Researcher: A leucine sits in a loop of glycines and prolines at one end of this site on ferrous iron transport protein A from Acetobacteraceae.

The target sequence is: MRLTQLSVASHSVIDHIEPLGPDDVIARRLGELGFVPGEPVRMIAHGPLGGDPVAVEIGFTRFALRQAEADRVILRSDPGERLAAE

The starting minibinder, 74 residues long, is: NPSPGKTEKAIPDDKDPAYWAFVYIIRAYLARRAGDRRFYRRSRRRAESYLRKIRREQPEDYEAWLAYFNGRLN

Modelled complex:
Amino acid sequence: MRLTQLSVASHSVIDHIEPLGPDDVIARRLGELGFVPGEPVRMIAHGPLGGDPVAVEIGFTRFALRQAEADRVILRSDPGERLAAE
Amino acid sequence: NPSPGKTEKAIPDDKDPAYWAFVYIIRAYLARRAGDRRFYRRSRRRAESYLRKIRREQPEDYEAWLAYFNGRLN
């Protein structure tokens, strides 16, 4: 499941970042910002035009991401009902 | 639930007024829920400024953004 599919107020856990191609600068940047495997993430809001942008929360930091940026983020298979705790 | 932290863009360039309208609408929404009236008023004012920019520069999107602003902030 992709981050863009996460419902507002739902929580999930990041599984991995899927680069769109080799040397994907955006994918690397997401990892540097804390979008890493095992990290809890919360959906705050979807924007009005095709759900773009989205606002998400990781730890104490909120991020506004475009759909293309958020589409790189793959969630573990249990979105929205509870965190996939390990 | 308002954290004092600001929303950060994942990519550094912030030329799009629609992106910043979104940021400030969400900041204002969360500030109101937390009872932070000063941050709400400042964030709402900035959201309104970016809505005016959308009206000028992206008029085809303006009605959607205005409706979003009103639905979140009344």
């Amino acid at each position: 499941m992709r981050l863009t599919q996460l419902s507002v107020a739902s929580h999930s856990v990041i599984d991995h970042i899927e680069p769109l191609g080799p040397d994907d600068v955006i994918a690397r940047r997401l990892g540097e910002l804390g979008f890493v495997p095992g990290e809890p993430v919360r959906m705050i809001a979807h924007g009005p035009l095709g759900g773009d942008p989205v606002a998400v929360e990781i730890g104490f930091t909120r991020f506004a991401l475009r759909q293309a940026e958020a589409d790189r983020v793959i969630l573990r298979s249990d979105p929205g009902e509870r965190l996939a705790a390990e | 639930n308002p954290s004092p932290g600001k929303t950060e863009k994942a990519i550094p360039d912030d030329k799009d007024p629609a992106y910043w309208a979104f940021v400030y609408i969400i900041r204002a929404y969360l500030a109101r829920r937390a009872g932070d009236r000063r941050f709400y008023r400042r964030s709402r004012r900035r959201a309104e400024s970016y809505l005016r920019k959308i009206r000028r520069e992206q008029p085809e999107d303006y009605e959607a953004w205005l409706a979003y602003f009103n639905g979140r902030l009344n």

How do they meet?

Modeller: All the structures and outcomes here are computed predictions about the interface, not measurements. That leucine, target L49, and its neighbour P48 lie against the binder's third helix. The first helix covers target strand residues including A45, A55 and A64, while the binder's N-terminal loop runs past target F63 and R66. Each candidate is compared with the parent sequence, meaning the best design so far.

Researcher: Is D to I at position 14 an improvement?

Modeller: No, it is predicted to be a large step backward. Neither side chain at this loop position touches the target steadily. The binder shifts, and its F22 and I26 lose target A64 and A45 respectively, but the contacts do not explain why it moves.

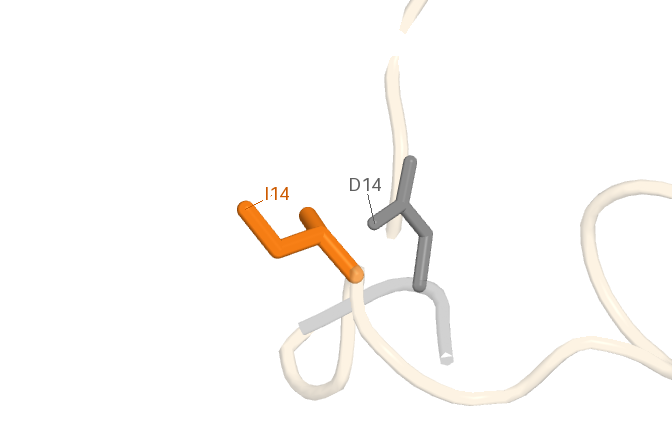
D to I at position 14, old side chain gray and new orange, with no target residue (otherwise blue) near enough to draw. These views use one predicted model apiece and draw its polar contacts as dashes; only those that persist from model to model count as bonds in the text.

Researcher: What does Y to L at position 68 do to target engagement?

Modeller: Weaker engagement is predicted. This third-helix tyrosine hydrogen bonds to the backbone of target H46 and rests against G47 and P48. Leucine keeps only P48, probably because it is shorter and has no hydroxyl to offer the backbone.

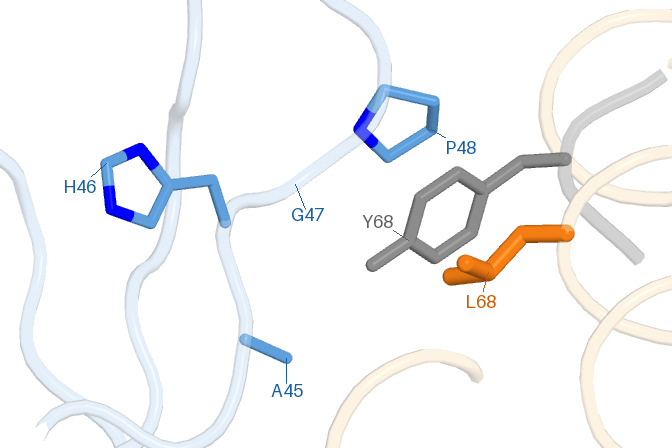
Y to L at position 68, beside target A45, H46, G47 and P48.

Researcher: Does Y to E at position 68 make a better or a worse binder?

Modeller: A worse one, as modelled. Glutamate also retains just target P48. Although polar, it does not recover the bond to H46, suggesting that polarity alone cannot replace a hydroxyl carried on a flat ring.

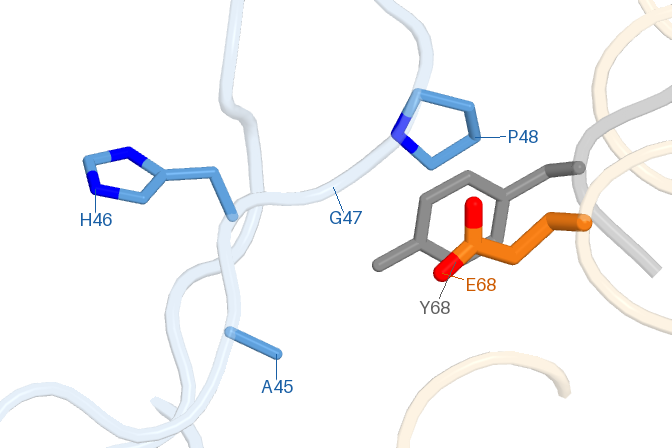
Y to E at position 68, with target residues A45 through P48.

Researcher: Does F to V at position 22 improve on the parent sequence?

Modeller: No, the prediction is a step backward. From the first helix, phenylalanine spans target A45, G47, P53, V54, A55 and A64. Valine reaches only P53, the binder moves, and its Y19 loses a hydrogen bond to the backbone of target A64. This patch of small nonpolar residues seems to need a large side chain to cover it.

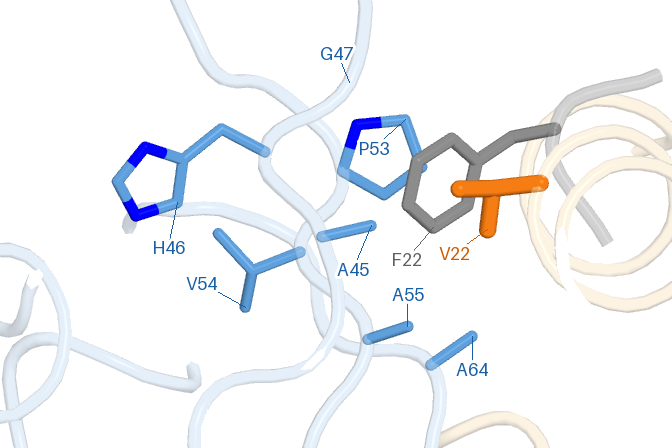
F to V at position 22, among target A45, G47, P53, V54, A55 and A64.

Researcher: What is the likely consequence of L to K at position 30?

Modeller: Much weaker predicted engagement. The first-helix leucine lies against target I44 and R62. Lysine gives up that packing and brings a positive charge near the arginine, and the binder repositions. Lost nonpolar contact and repulsion could both contribute.

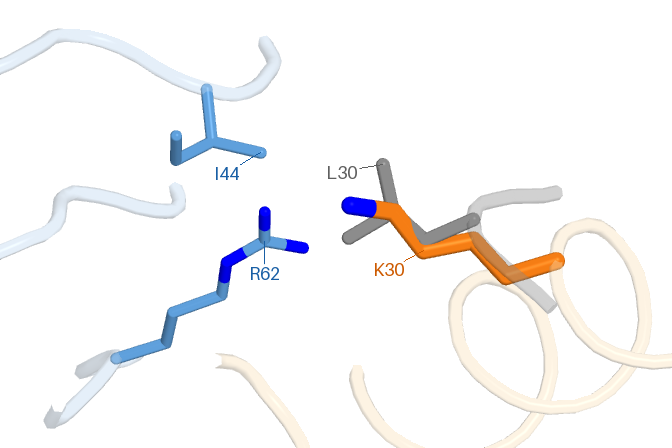
L to K at position 30, with target I44 and R62.

Researcher: Take E to F at position 8, D to Q at position 16 and W to L at position 65 together. Better or worse?

Modeller: Worse, by prediction. In a shifted pose, binder F8 meets target A55, R62, F63 and A64, where glutamate only grazed A64. However, loop position 16 loses its salt bridge to target R66, and third-helix position 65 loses target P53. The losses may outweigh the gain, but no single mutation can be blamed.

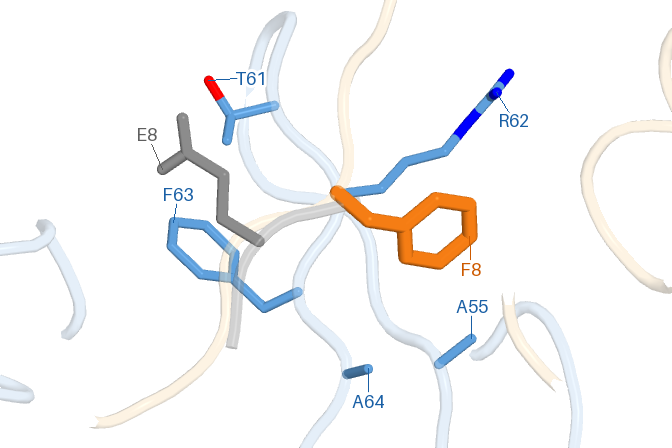
E to F at position 8, with target A55 and T61 through A64.

Researcher: Is K to F at position 9 an improvement?

Modeller: No, it is predicted to be on par, so the parent sequence stays. The loop lysine has no stable partner, whereas phenylalanine settles on target F63 and A64. Binder T7 loses those same residues, so one contact appears simply to replace another.

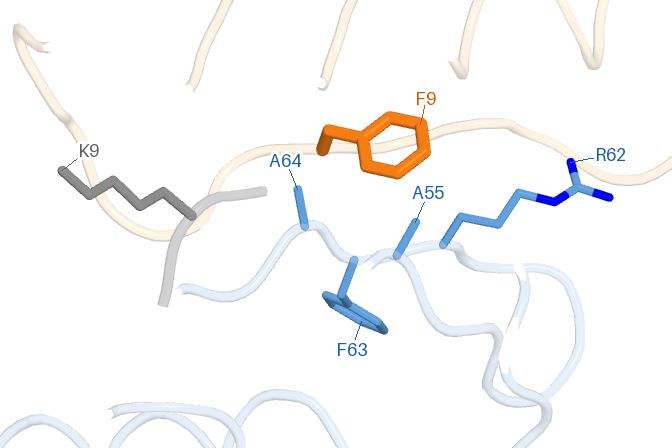
K to F at position 9, with the old binder laid onto the new pose near target A55, R62, F63 and A64.

Researcher: How should D to W at position 61 affect engagement?

Modeller: It is expected to weaken it. Both side chains touch target L49 from the third helix, so the larger ring finds no new partner, while the binder's own A64 loses L49. Extra bulk may disturb how the helix sits against this loop.

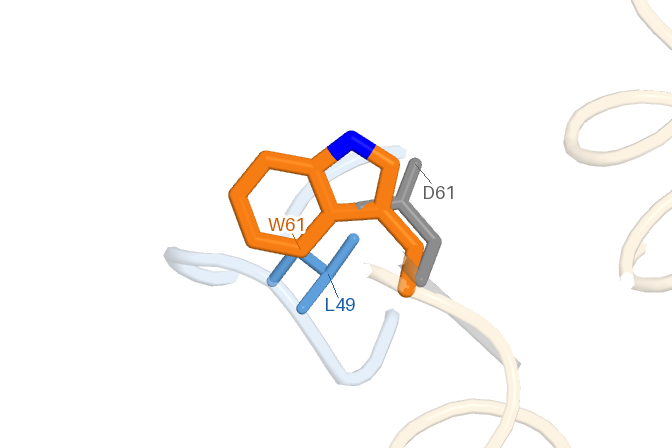
D to W at position 61, beside target L49.

Researcher: Is the binder better or worse with E to V at position 8, K to Q at position 9 and D to I at position 14?

Modeller: Better in the prediction, and this candidate becomes the parent sequence. The pose changes, and binder V8 lies against target R62, F63 and A64. Binder Q9 contacts target T61 and F63 and forms backbone-to-backbone hydrogen bonds with R62 and A64, much as a neighbouring strand would. Binder I14 now reaches target R66. The old residues made little contact, so this pairing plausibly helps, though credit belongs to the set. The mutation at position 14 fares far worse alone, showing how much context matters.

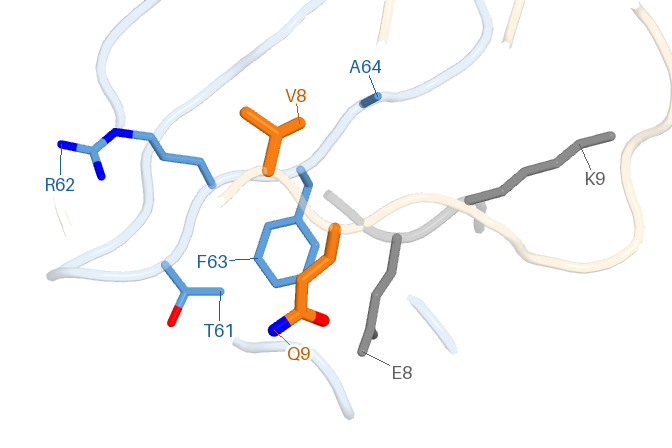
E to V at position 8 and K to Q at position 9, with the old binder laid onto the new pose beside target T61 through A64.

Researcher: Does K to A at position 6 improve on that parent sequence?

Modeller: Yes, it is a predicted improvement and is carried forward. Either loop residue only brushes target R62, so the contacts offer no clear explanation. Removing a positive charge near that arginine is one possibility.

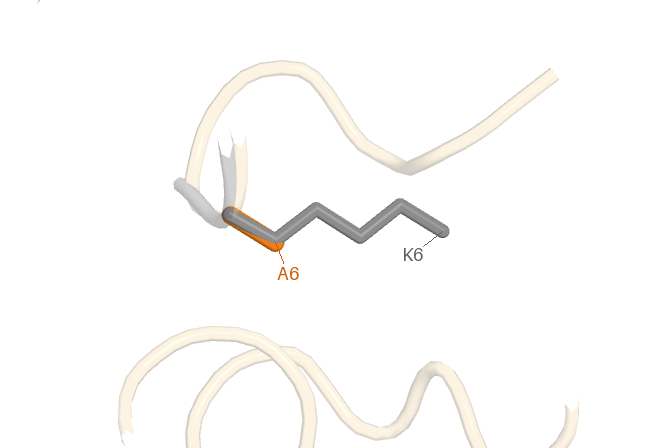
K to A at position 6, with no target residue close enough to draw.

Researcher: What follows from P to A at position 4, Y to I at position 19 and R to Y at position 72?

Modeller: Weaker engagement is expected. The binder's backbone at position 4 loses its hydrogen bond to target R62. In the first helix, I19 keeps the tyrosine's packing partners and adds target L65, but cannot make its side-chain bond to the backbone of target A64. Position 72, in the third helix, stays peripheral. Either lost bond could matter.

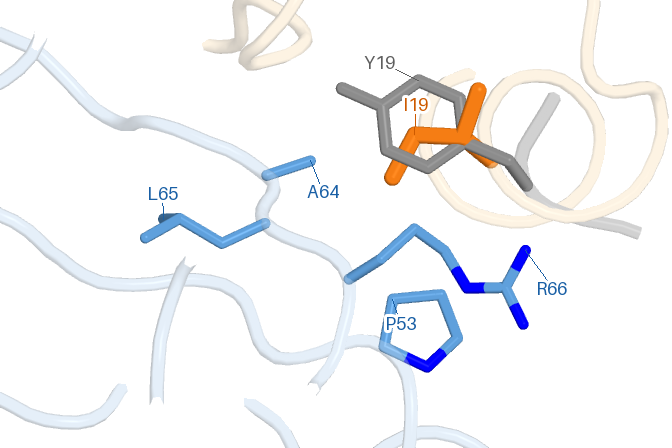
Y to I at position 19, with target P53, A64, L65 and R66.

Researcher: Do V to K at position 8, Q to L at position 9 and I to D at position 11 make a better or a worse binder?

Modeller: A far worse one, as computed. Position 9 loses its backbone bonds to target R62 and A64, while binder K8 and A6 pair with R62 instead, suggesting that the loop slips along the strand. Binder D11 also puts a negative charge near target E69. This candidate cannot separate those effects.

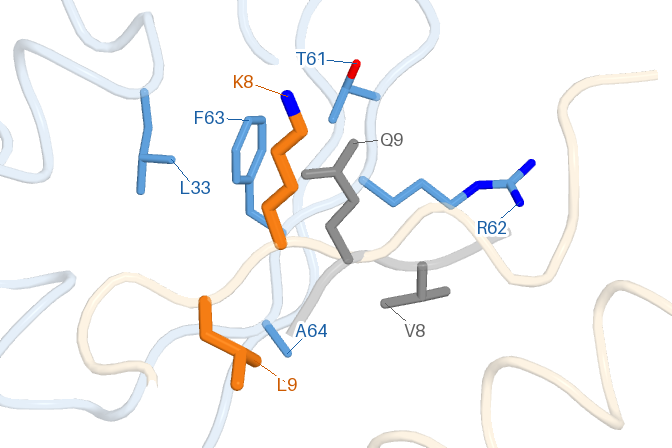
V to K at position 8 and Q to L at position 9, with the old binder laid onto the new pose near target L33 and T61 through A64.

Researcher: Is the candidate with A to I at position 6, I to V at position 14 and F to L at position 22 an improvement?

Modeller: No, it is a large predicted setback. Binder L22 holds target P53, V54 and A55 but releases A45, G47 and A64. Neither I6 nor V14 touches the target consistently, and binder Q9 loses its backbone bond to target R62. The missing ring is a reasonable suspect, though it is not isolated here.

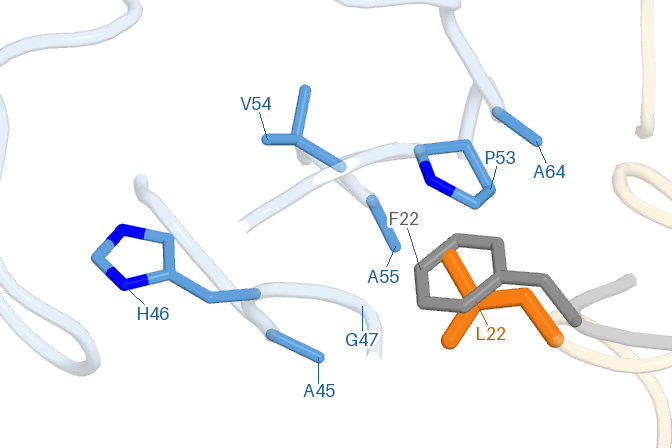
F to L at position 22, among target A45, G47, P53, V54, A55 and A64.

Researcher: What do you predict for I to Y at position 11, Y to L at position 19 and Y to N at position 68?

Modeller: Probably weaker engagement, going by the model. Binder Y11 gains target R29, L30 and L33, plus a backbone bond with target A64. Yet positions 19 and 68 lose their hydrogen bonds to the target backbone, and N68 touches only target P48. The added loop contacts apparently do not compensate.

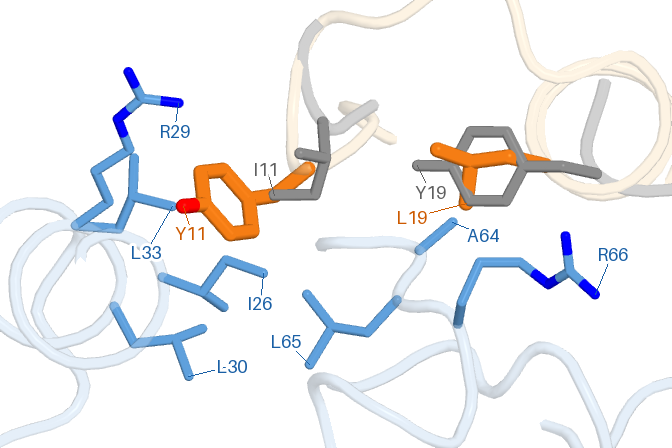
I to Y at position 11 and Y to L at position 19, with target R29, L30, L33, A64, L65 and R66.

Researcher: Is F to I at position 22 better or worse?

Modeller: Far worse in the prediction. Like leucine, isoleucine keeps target P53, V54 and A55 and loses A45, G47 and A64. Binder P4 and V8 also lose their contacts with target R62. Being hydrophobic seems insufficient here without the breadth of the ring.

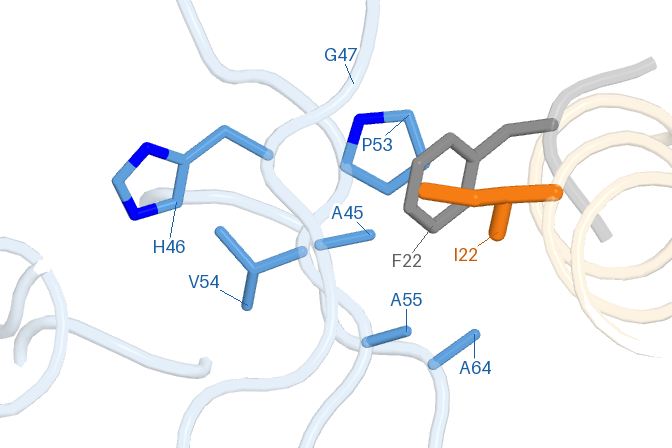
F to I at position 22, with target A45, G47, P53, V54, A55 and A64.

Researcher: Do T to I at position 7, Y to F at position 50 and Y to F at position 68 improve on the parent sequence?

Modeller: No, they are a modelled step backward. Binder I7 gains packing along target R62 to A64, its neighbours rearrange, and second-helix position 50 still has no regular target contact. Binder F68 loses the bond to target H46 and keeps only P48. That fits a role for the hydroxyl in seating the ring, although the other mutations may contribute.

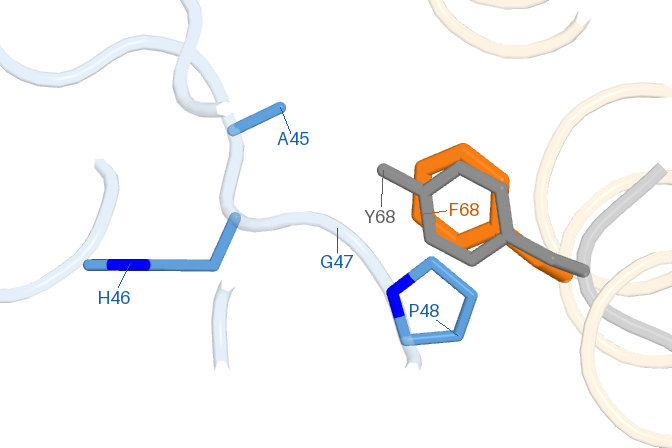
Y to F at position 68, beside target A45, H46, G47 and P48.

Researcher: What should P to V at position 12 do to engagement?

Modeller: Essentially no change is predicted, and the mutation is not kept. The loop proline skims target R29, while valine contacts target I26. Binder I11 gains contacts, but V8 loses target F63 and Q9 loses target T61, so the changes may cancel.

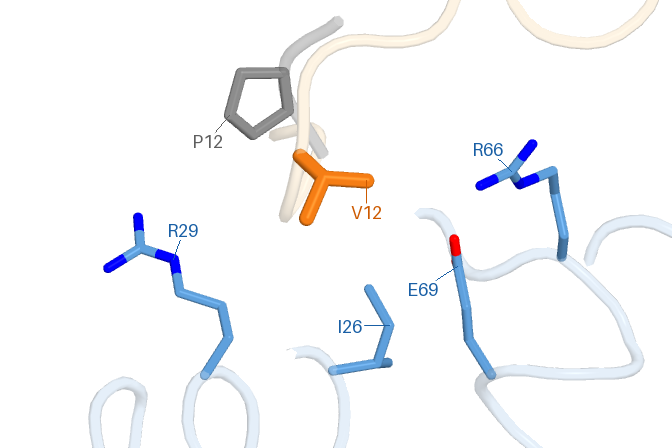
P to V at position 12, with target I26, R29, R66 and E69.

Researcher: Does I to D at position 11 alone give a better or a worse binder?

Modeller: A better one by prediction, and it is kept. Isoleucine rests against target L65 and E69, whereas aspartate loses that packing and sits near the like charge of E69. The contacts do not explain the gain. It does caution against blaming this mutation for the poor showing of the earlier combination containing it.

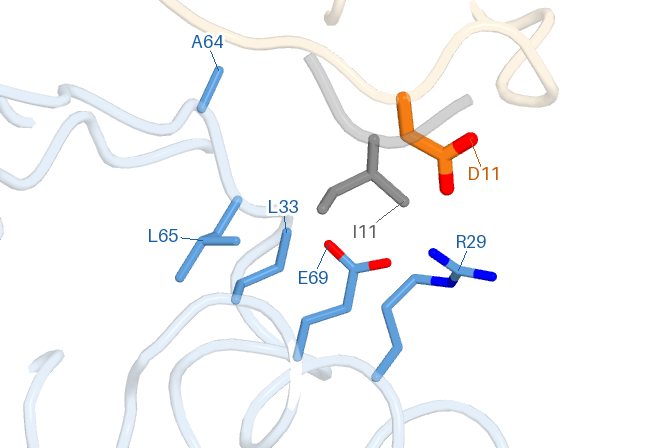
I to D at position 11, with target R29, L33, A64, L65 and E69.

Researcher: Which candidate is best overall?

Modeller: That one, which is predicted to be far better than the start and has a confidently modelled interface. It carries K to A at position 6, E to V at position 8, K to Q at position 9, I to D at position 11 and D to I at position 14.

Its sequence is: NPSPGATVQADPDIKDPAYWAFVYIIRAYLARRAGDRRFYRRSRRRAESYLRKIRREQPEDYEAWLAYFNGRLN

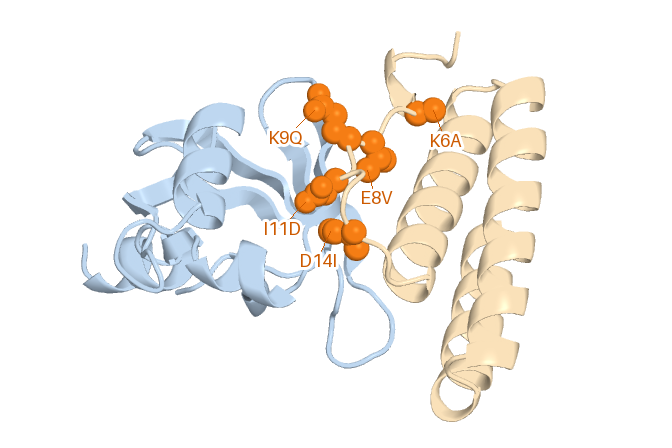
The whole final complex, target pale blue and binder pale orange, with side chains that differ from the start as orange spheres.

Researcher: What does this target want from a binder?

Modeller: The predictions favor three aromatic anchors on the binder. F22 covers the nonpolar patch around target P53 and A55, Y68 bonds to the backbone of target H46, and Y19 bonds to that of target A64, though Y19 is only varied in combinations. They also favor a loop that pairs with the target strand from R62 to A64, with binder V8 and Q9 along it and I14 against target R66, taken as a set. In that setting, alanine at position 6 and aspartate at position 11 are preferred, for unclear reasons.

The choices predicted to hurt are aliphatic replacements at binder position 22, replacements that lose the tyrosine's hydrogen bond at position 68, lysine in place of leucine at position 30 near target R62, and tryptophan at position 61 beside target L49. Extra hydrophobic contact in the loop is not expected to pay when it displaces an existing contact or comes at the cost of an anchor.